Engineer: What surface does the binder cover on FlgB, the flagellar basal body rod protein from Planctomycetota?

Analyst: Two helical stretches and their adjoining loops, with a mix of hydrophobic, polar and charged side chains. The structures are predicted, and every effect on binding is a computed judgment of the modelled interface, not a measurement.

Engineer: The target sequence is: MTGLFSQINVLGNALSGSQQNHSVLSQNIANVNTPGYKTQQMDFKELINQLESRAAQQGRVDEVSVQEVEGLAERVDGNNVDLEREVSQLKKNALAAQAYSHLMASRLETMRRAISG

The starting nanobody, numbered sequentially along its chain, is: QVKLEESGGGSVQAGGSLRLSCAASGHTVSSALMGWFRQVPGKEREGVARILGELGLIWYADSVRDRFTISQDNAKNTVYLQMNSLKLEDTAIYYCTLFPTKRTPELGGRPVWGQGTQVTVSS

Co-folded model of the target and the binder:
């Protein structure tokens, strides 16, 4: 029972992180034609630290800050969005979000049956 | 060669509606980031709405949210912008754009722009 609560909290935090990541990637894609725009990403180090924290196991995780992606080639207008890269990452993120959501529903159903029965 | 042909612009009274069309040839609209931009003379182009059909994603500028609707018809390879509750501020030249999601040698990683269609809203 206790392990199921921790698993559900971790999965919920991962799903929340993937939803934030989806928003960041979607914003990059929306700005592929915006002069001077720089591709953003979630702060990877901050994300890992939050997912491994005791607060994450208890379901308390703050939103992760965003930062510019380094090392991307800039176009003449200063924009560095690589549309193919962003679309690929969004597809991978969507699959991860689906997996977390599916696993969370399975764990919640297991908990429901254990409580009711 | 990728080409975009806009149509549907014109004059309308404030509160009215217009539907813009953008017919694409040489590339499928579903595998591209399609968009509508507008430009008031003397100002920079601004994005109005975008659609990425293969992922089902749609974006709107805050100024047009809930008034404009972007959609596409894959069989006609055409993207639409339904503009309702038009305001004086919506007066501009509207451009369709196509940005392929897979790099294509012919385009060199650049978007394709239409010639633009004028929308004029009067009181």
């Amino acid at each position: 029972m206790t392990g199921l609560f921790s698993q559900i909290n971790v999965l919920g935090n991962a799903l929340s992180g993937s939803q934030q990541n989806h928003s960041v990637l979607s914003q990059n894609i929306a700005n592929v034609n915006t002069p001077g725009y720089k591709t953003q990403q979630m702060d990877f180090k901050e994300l890992i630290n939050q997912l491994e924290s005791r607060a994450a196991q208890q379901g308390r995780v703050d939103e992760v800050s965003v930062q510019e992606v380094e090392g991307l080639a800039e176009r003449v207008d200063g924009n560095n969005v690589d549309l193919e890269r962003e679309v690929s990452q969004l597809k991978k993120n969507a699959l991860a979000a689906q997996a977390y959501s599916h696993l969370m529903a399975s764990r919640l159903e297991t908990m429901r049956r254990a409580i009711s029965g | 060669q990728v080409k975009l042909e806009e149509s549907g612009g014109g004059s309308v009274q404030a509160g009215g509606s217009l539907r813009l069309s953008c017919a694409a040839s040489g590339h499928t609209v579903s595998s591209a980031l399609m968009g509508w931009f507008r430009q008031v003379p003397g100002k920079e182009r601004e994005g109005v709405a975008r659609i990425l059909g293969e992922l089902g994603l749609i974006w709107y500028a805050d100024s047009v949210r809930d008034r404009f609707t972007i959609s596409q018809d894959n069989a006609k390879n055409t993207v639409y912008l339904q503009m309702n509750s038009l305001k004086l501020e919506d007066t501009a030249i509207y451009y369709c754009t196509l940005f392929p999601t897979k790099r294509t040698p012919e385009l060199g990683g650049r978007p394709v722009w239409g010639q633009g269609t004028q929308v004029t809203v009067s009181s």

The first round combines changes in CDR2 and CDR3, L55V/R110Y. What happens?

Analyst: The pair outperforms the start in silico and becomes the working design. The start has no reliable placement on FlgB. Now Val55 rests against the target's Leu90 and Lys91, while Tyr110 grazes its Val76. This round cannot apportion the credit.

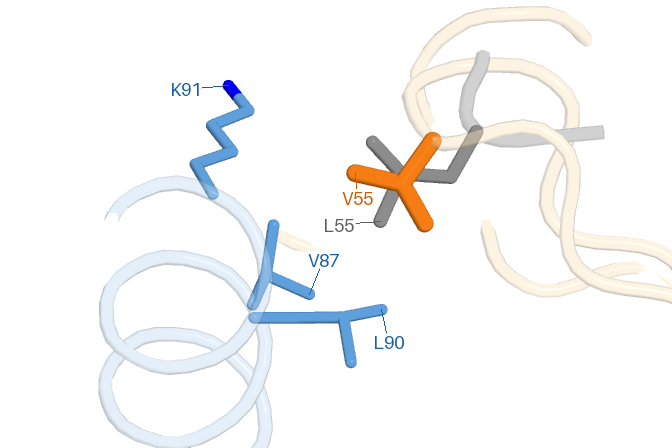
L55V beside the target's Val87, Leu90 and Lys91, with the old side chain gray, the new one orange and target residues blue. Here and below, any dashes link polar atoms that lie close in one sampled model; the text follows the consensus of the predictions, so the two can differ.

Engineer: What about F99L, in CDR3?

Analyst: It outperforms the working design in silico and is carried forward. Leucine keeps phenylalanine's contacts with the target's Val32 and Leu83. The binder's Tyr110 and Pro111 gain packing on target Arg75 and Asn33 respectively, though its Phe37 leaves Asn33. The smaller side chain may let CDR3 settle better.

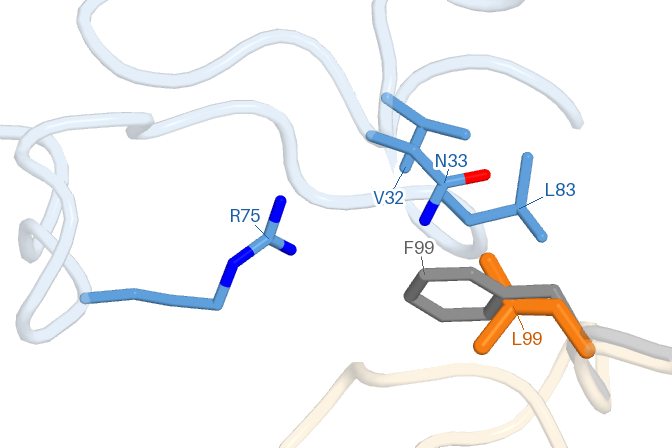
F99L with the target's Val32, Asn33, Arg75 and Leu83.

Engineer: And reversing a CDR2 charge with R50E?

Analyst: That underperforms badly in silico. Arg50 donates a hydrogen bond to the target's Asn33; with glutamate, the binder has no dependable pose. A shorter, acidic side chain probably cannot fill that role.

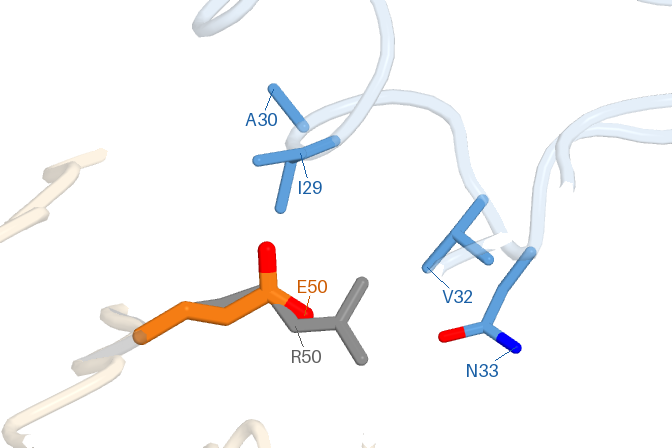
R50E overlaid on the earlier pose, near the target's Ala30 and Asn33.

Engineer: How does Y110R fare, restoring the original residue?

Analyst: It underperforms by a wide margin in silico. Tyr110 lies against the target's Arg75, and arginine leaves the placement uncertain. Swapping a ring that can pack on Arg75 for a second positive charge plausibly brings repulsion.

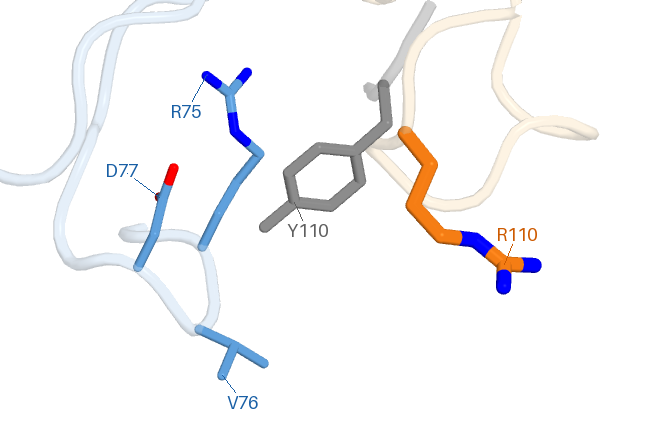
Y110R overlaid on the earlier pose, near the target's Arg75, Val76 and Asp77.

Engineer: Does L57Q, in CDR2, make a difference?

Analyst: It comes out about level in silico, so leucine stays. Leu57 packs against the target's Ser26 and Leu90, whereas glutamine touches and hydrogen-bonds to its His22. The polar contact seems to offset the lost packing.

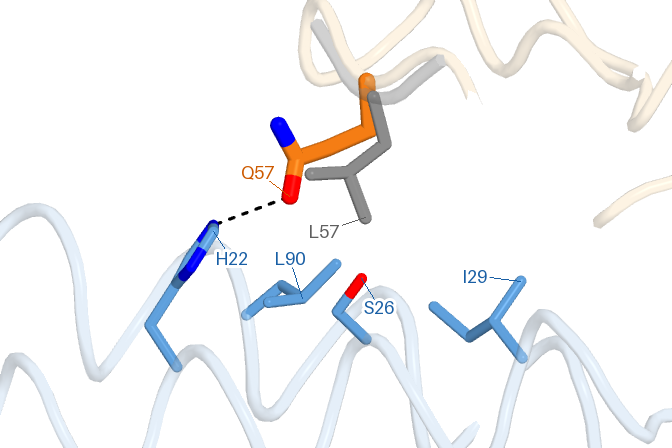
L57Q with the target's His22, Ser26 and Leu90.

Engineer: What does P100V do in CDR3?

Analyst: In silico, it underperforms heavily. Pro100 only brushes the target's Leu83, yet the valine variant cannot be placed reliably. So little contact doesn't explain the loss; proline's restricted backbone may shape the loop.

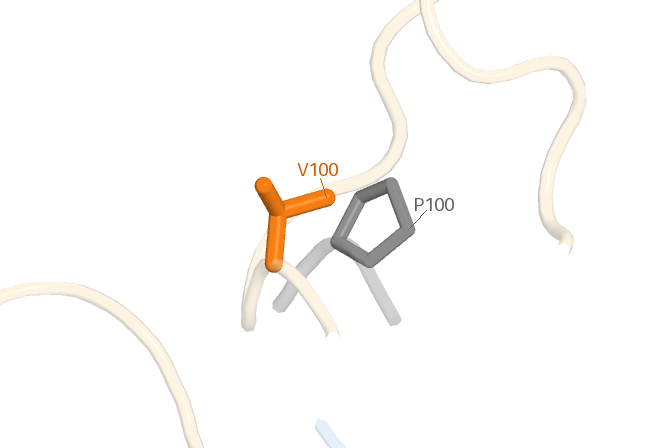
P100V, with no target residue near enough to draw.

Engineer: And a longer side chain there, P100L?

Analyst: This also underperforms severely in silico. The light touch on the target's Leu83 again gives way to an uncertain pose. Two hydrophobic replacements faring alike suggests that proline's geometry is what counts.

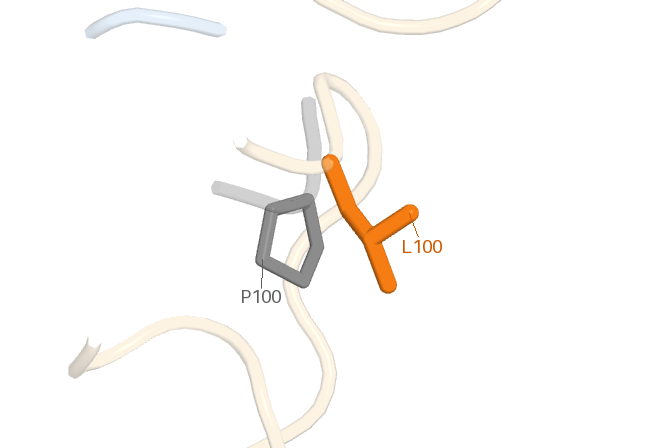
P100L, with no target residue within drawing range.

Engineer: What about aromatics in both CDR2 and CDR3, R50Y/T101W?

Analyst: Together they underperform in silico. Previously, Arg50 bonds to the target's Asn33, and Thr101 packs on its Val87 while pairing backbones with its Glu84. The variant binds in a different predicted pose, with Tyr50 against target Ala99, His102 and Leu103, and Trp101 against target Val10 and Leu11. Either change could drive the move.

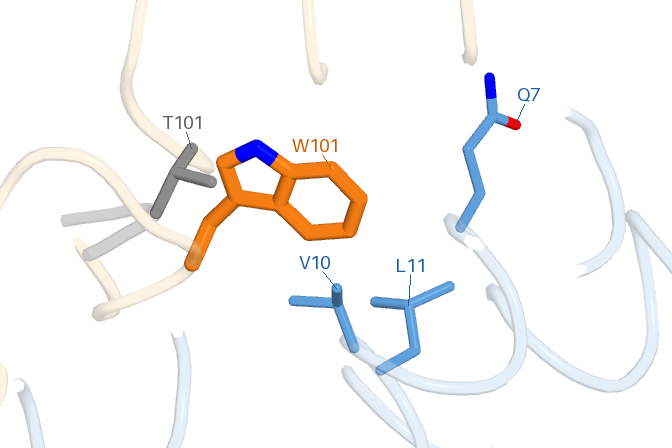
T101W near the target's Gln7, Val10 and Leu11, with the old binder overlaid on the new pose.

Engineer: How does the small, neutral Y110N do?

Analyst: It underperforms sharply in silico. Tyrosine's packing on the target's Arg75 goes, and no convincing pose remains. Avoiding positive charge is apparently not enough; the ring's broad face probably matters too.

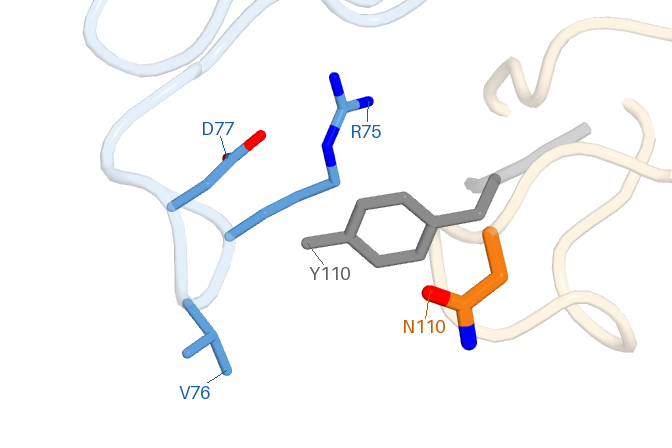
Y110N overlaid on the earlier pose, beside the target's Arg75, Val76 and Asp77.

Engineer: What comes of L99Q?

Analyst: Performance in silico is essentially unchanged, and leucine is kept. Glutamine preserves the packing on the target's Val32 and Leu83 and adds a hydrogen bond to its Asn33. That bond may just repay the cost of burying a polar group.

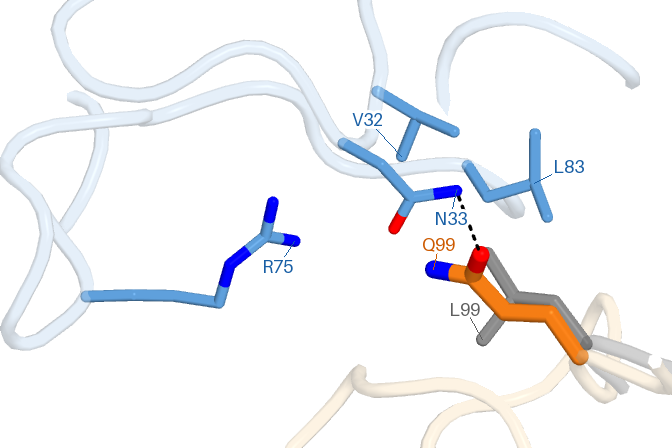
L99Q among the target's Val32, Asn33 and Leu83.

Engineer: And R103W, further along CDR3?

Analyst: It underperforms greatly in silico. Arg103 sits close to the like charge of the target's Arg75, yet tryptophan leaves the binder without a trustworthy pose. That contact doesn't explain the result; the ring may fit poorly in these polar surroundings.

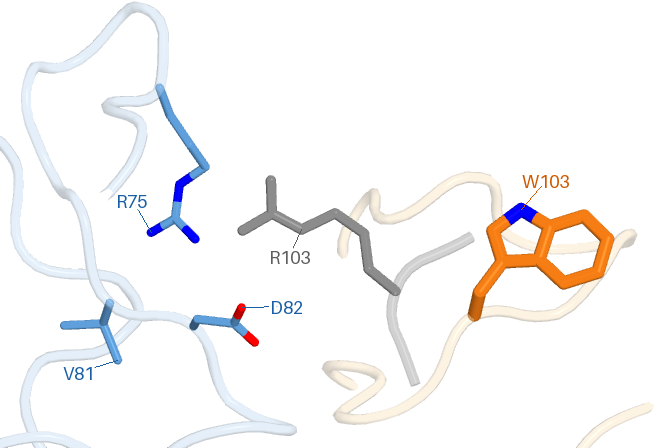
R103W overlaid on the earlier pose, near the target's Arg75, Val81 and Asp82.

Engineer: How does L99Y compare?

Analyst: Tyrosine underperforms leucine in silico. It still packs on the target's Val32 and Leu83 and gains a hydrogen bond to its Arg75, but the binder's Tyr110 loses its packing on that arginine. As with phenylalanine, a ring here seems to interfere with that contact.

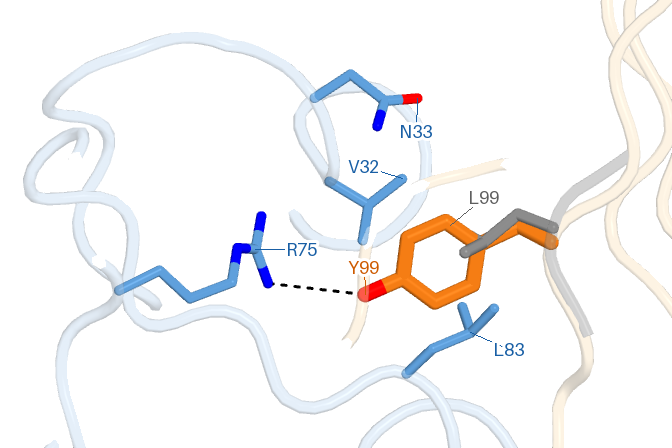
L99Y with the target's Val32, Arg75 and Leu83.

Engineer: What about R50K, which keeps the charge?

Analyst: It outperforms in silico, giving a new working design. Arginine's hydrogen bond to the target's Asn33 is replaced by one from lysine to the backbone of its Ala30. The slimmer donor may fit better against the end of this helix.

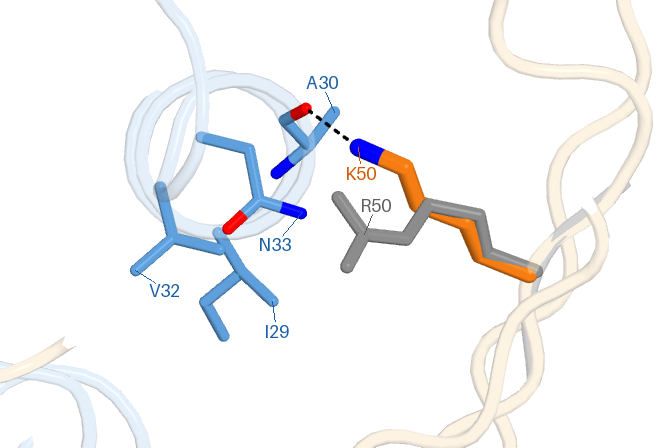
R50K beside the target's Ala30 and Asn33.

Engineer: And removing a side chain with R103G?

Analyst: The variant underperforms by far in silico. In the current working design, Arg103 forms salt bridges with the target's Asp82 and Glu84, and also packs on Glu84 and bonds to it through its own backbone. With glycine, the pose becomes unreliable, probably because the charge pairing is gone and the loop is looser.

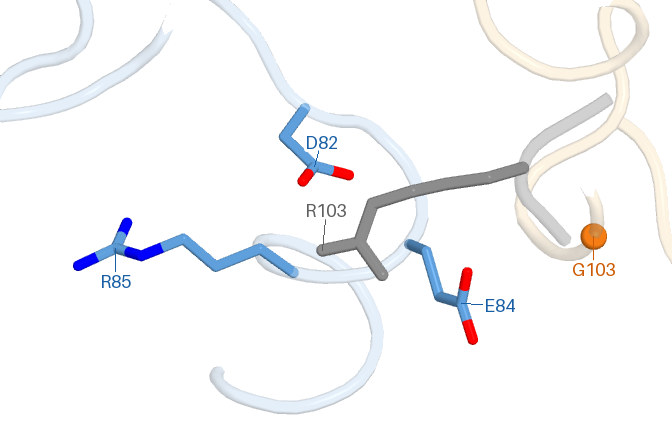
R103G overlaid on the earlier pose, near the target's Asp82, Glu84 and Arg85.

Engineer: What happens with L99Y/G108Y, both in CDR3?

Analyst: The combination underperforms in silico. Tyr99 adds the target's Asn33 to leucine's partners, Val32 and Leu83. Gly108 skims the target's Arg75, but Tyr108 finds no consistent partner. The binder also loses Tyr110's packing on Arg75 and Arg103's backbone bond to target Glu84. This resembles L99Y alone, so the effect of G108Y is unclear.

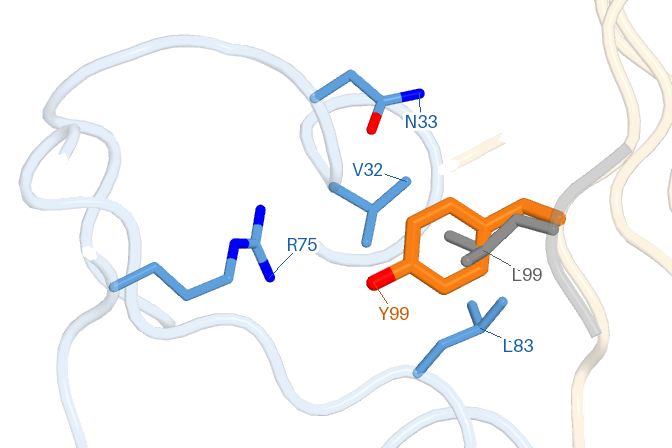
The L99Y change with the target's Val32, Asn33, Arg75 and Leu83.

Engineer: And enlarging two neighbors with Y110W/P111Y?

Analyst: In silico, they underperform the working design. Tyr110 packs on the target's Arg75 and Asp77, whereas tryptophan only grazes Arg75. Tyr111 keeps proline's contact with target Asn33. The binder's Arg103 loses both salt bridges and its backbone bond, suggesting that one or both changes shift CDR3.

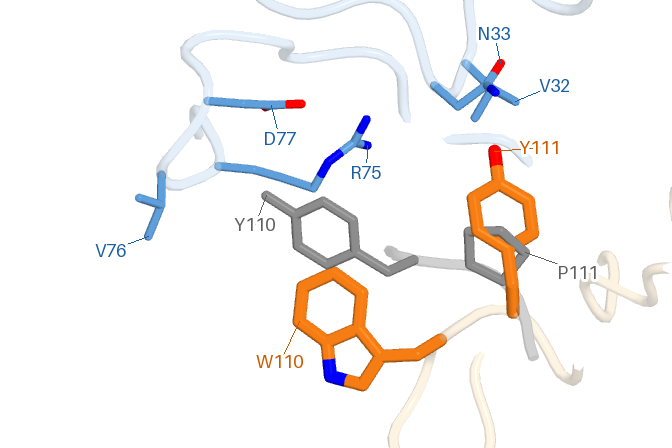
Y110W/P111Y near the target's Asn33, Arg75 and Asp77.

Engineer: Back in CDR2, how does L52F do?

Analyst: It underperforms steeply in silico. Leu52 nestles against the target's Ile29, while the phenylalanine variant has no credible placement. Both residues are hydrophobic, so the ring's size or shape is the likely problem.

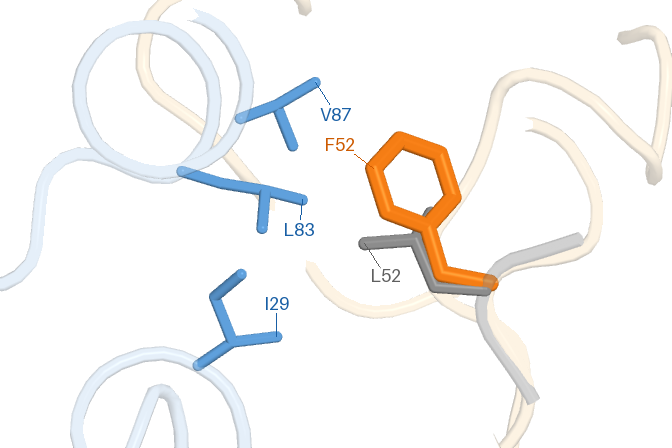
L52F overlaid on the earlier pose, beside the target's Ile29, Leu83 and Val87.

Engineer: What about T101K/K102N?

Analyst: This pair underperforms substantially in silico. Lys101 keeps threonine's contacts with the target's Glu84 backbone and Val87 and adds packing on Glu84, but approaches the positive charge of target Lys91. Binder position 102 only skims Glu84 either way.

Elsewhere, the binder's Trp59 leaves target Ser26 and Ile29, its Leu57 trades target Leu90 for Ile29, and its Pro105 meets target Arg75. Repulsion may shift the binder, though neither change is isolated.

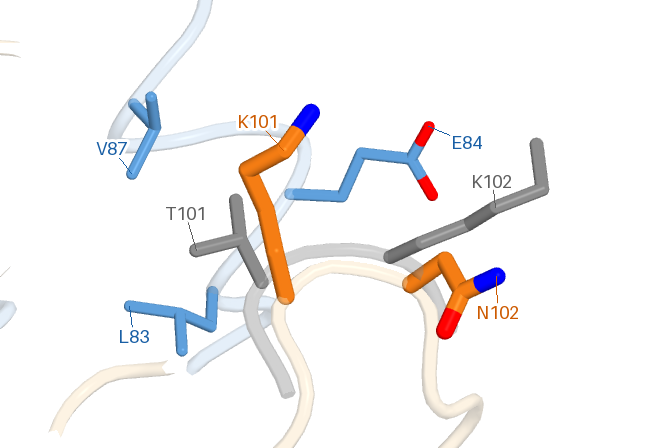
T101K/K102N with the target's Leu83, Glu84 and Val87.

Engineer: And T101A?

Analyst: Alanine underperforms threonine by a large margin in silico. The backbone bond to the target's Glu84 survives, but packing on its Val87 disappears. In CDR2, Leu52 leaves target Ile29, Trp59 leaves target Ser26, and Leu57 again moves from target Leu90 to Ile29. Threonine's branched side chain may help seat both loops.

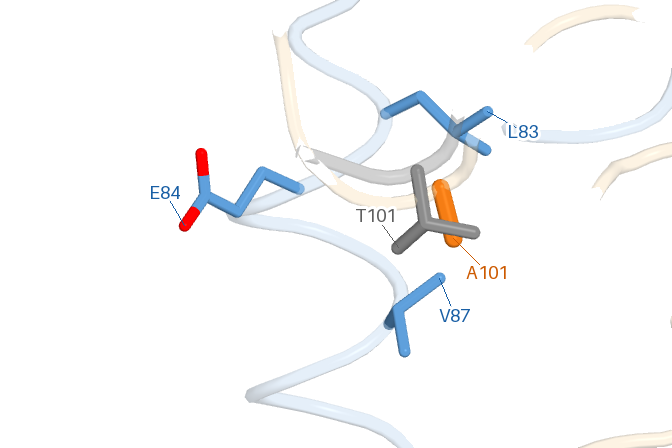
T101A beside the target's Leu83, Glu84 and Val87.

Engineer: Which design is best overall?

Analyst: The one carrying R50K/L55V/F99L/R110Y. It far outperforms the start in silico, although confidence in its predicted interface is only moderate.

Its sequence is: QVKLEESGGGSVQAGGSLRLSCAASGHTVSSALMGWFRQVPGKEREGVAKILGEVGLIWYADSVRDRFTISQDNAKNTVYLQMNSLKLEDTAIYYCTLLPTKRTPELGGYPVWGQGTQVTVSS

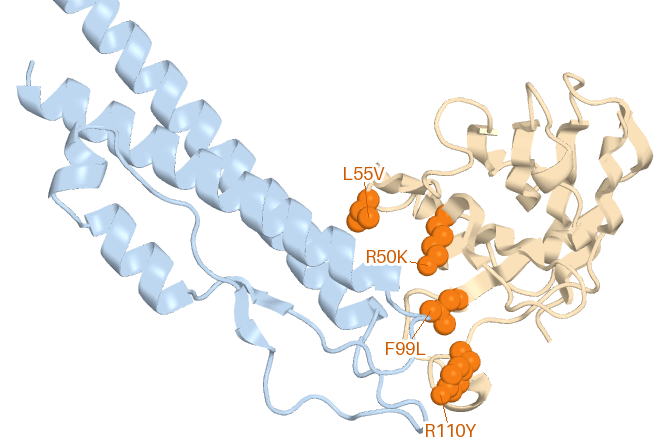
The final complex, with the target pale blue, the binder pale orange and the side chains that differ from the start as orange spheres.

Engineer: So what does this target want from a binder?

Analyst: The predictions favor compact side chains against its hydrophobic helix residues: the binder's Leu52 on Ile29, Thr101 on Val87, and Leu99 on Val32 and Leu83. Around these, they favor the binder's Lys50 donating to the target's Ala30 backbone, Arg103 pairing with the target's Asp82 and Glu84, and Tyr110 lying on its Arg75 and Asp77. The binder's Pro100 is worth keeping, probably for loop shape.

The modelled interface also has the binder's Glu54 and Val55 at target Lys91, and its Trp59 across target Ser26, Ile29 and Ala30, though none is tested alone. Glutamine is tolerated at binder positions 57 and 99.

On the binder, the predictions argue against rings at 52 or 99, glutamate at 50, alanine at 101, glycine or tryptophan at 103, and arginine or asparagine at 110. They also disfavor adding a hydrogen bond at the expense of a neighbor's packing.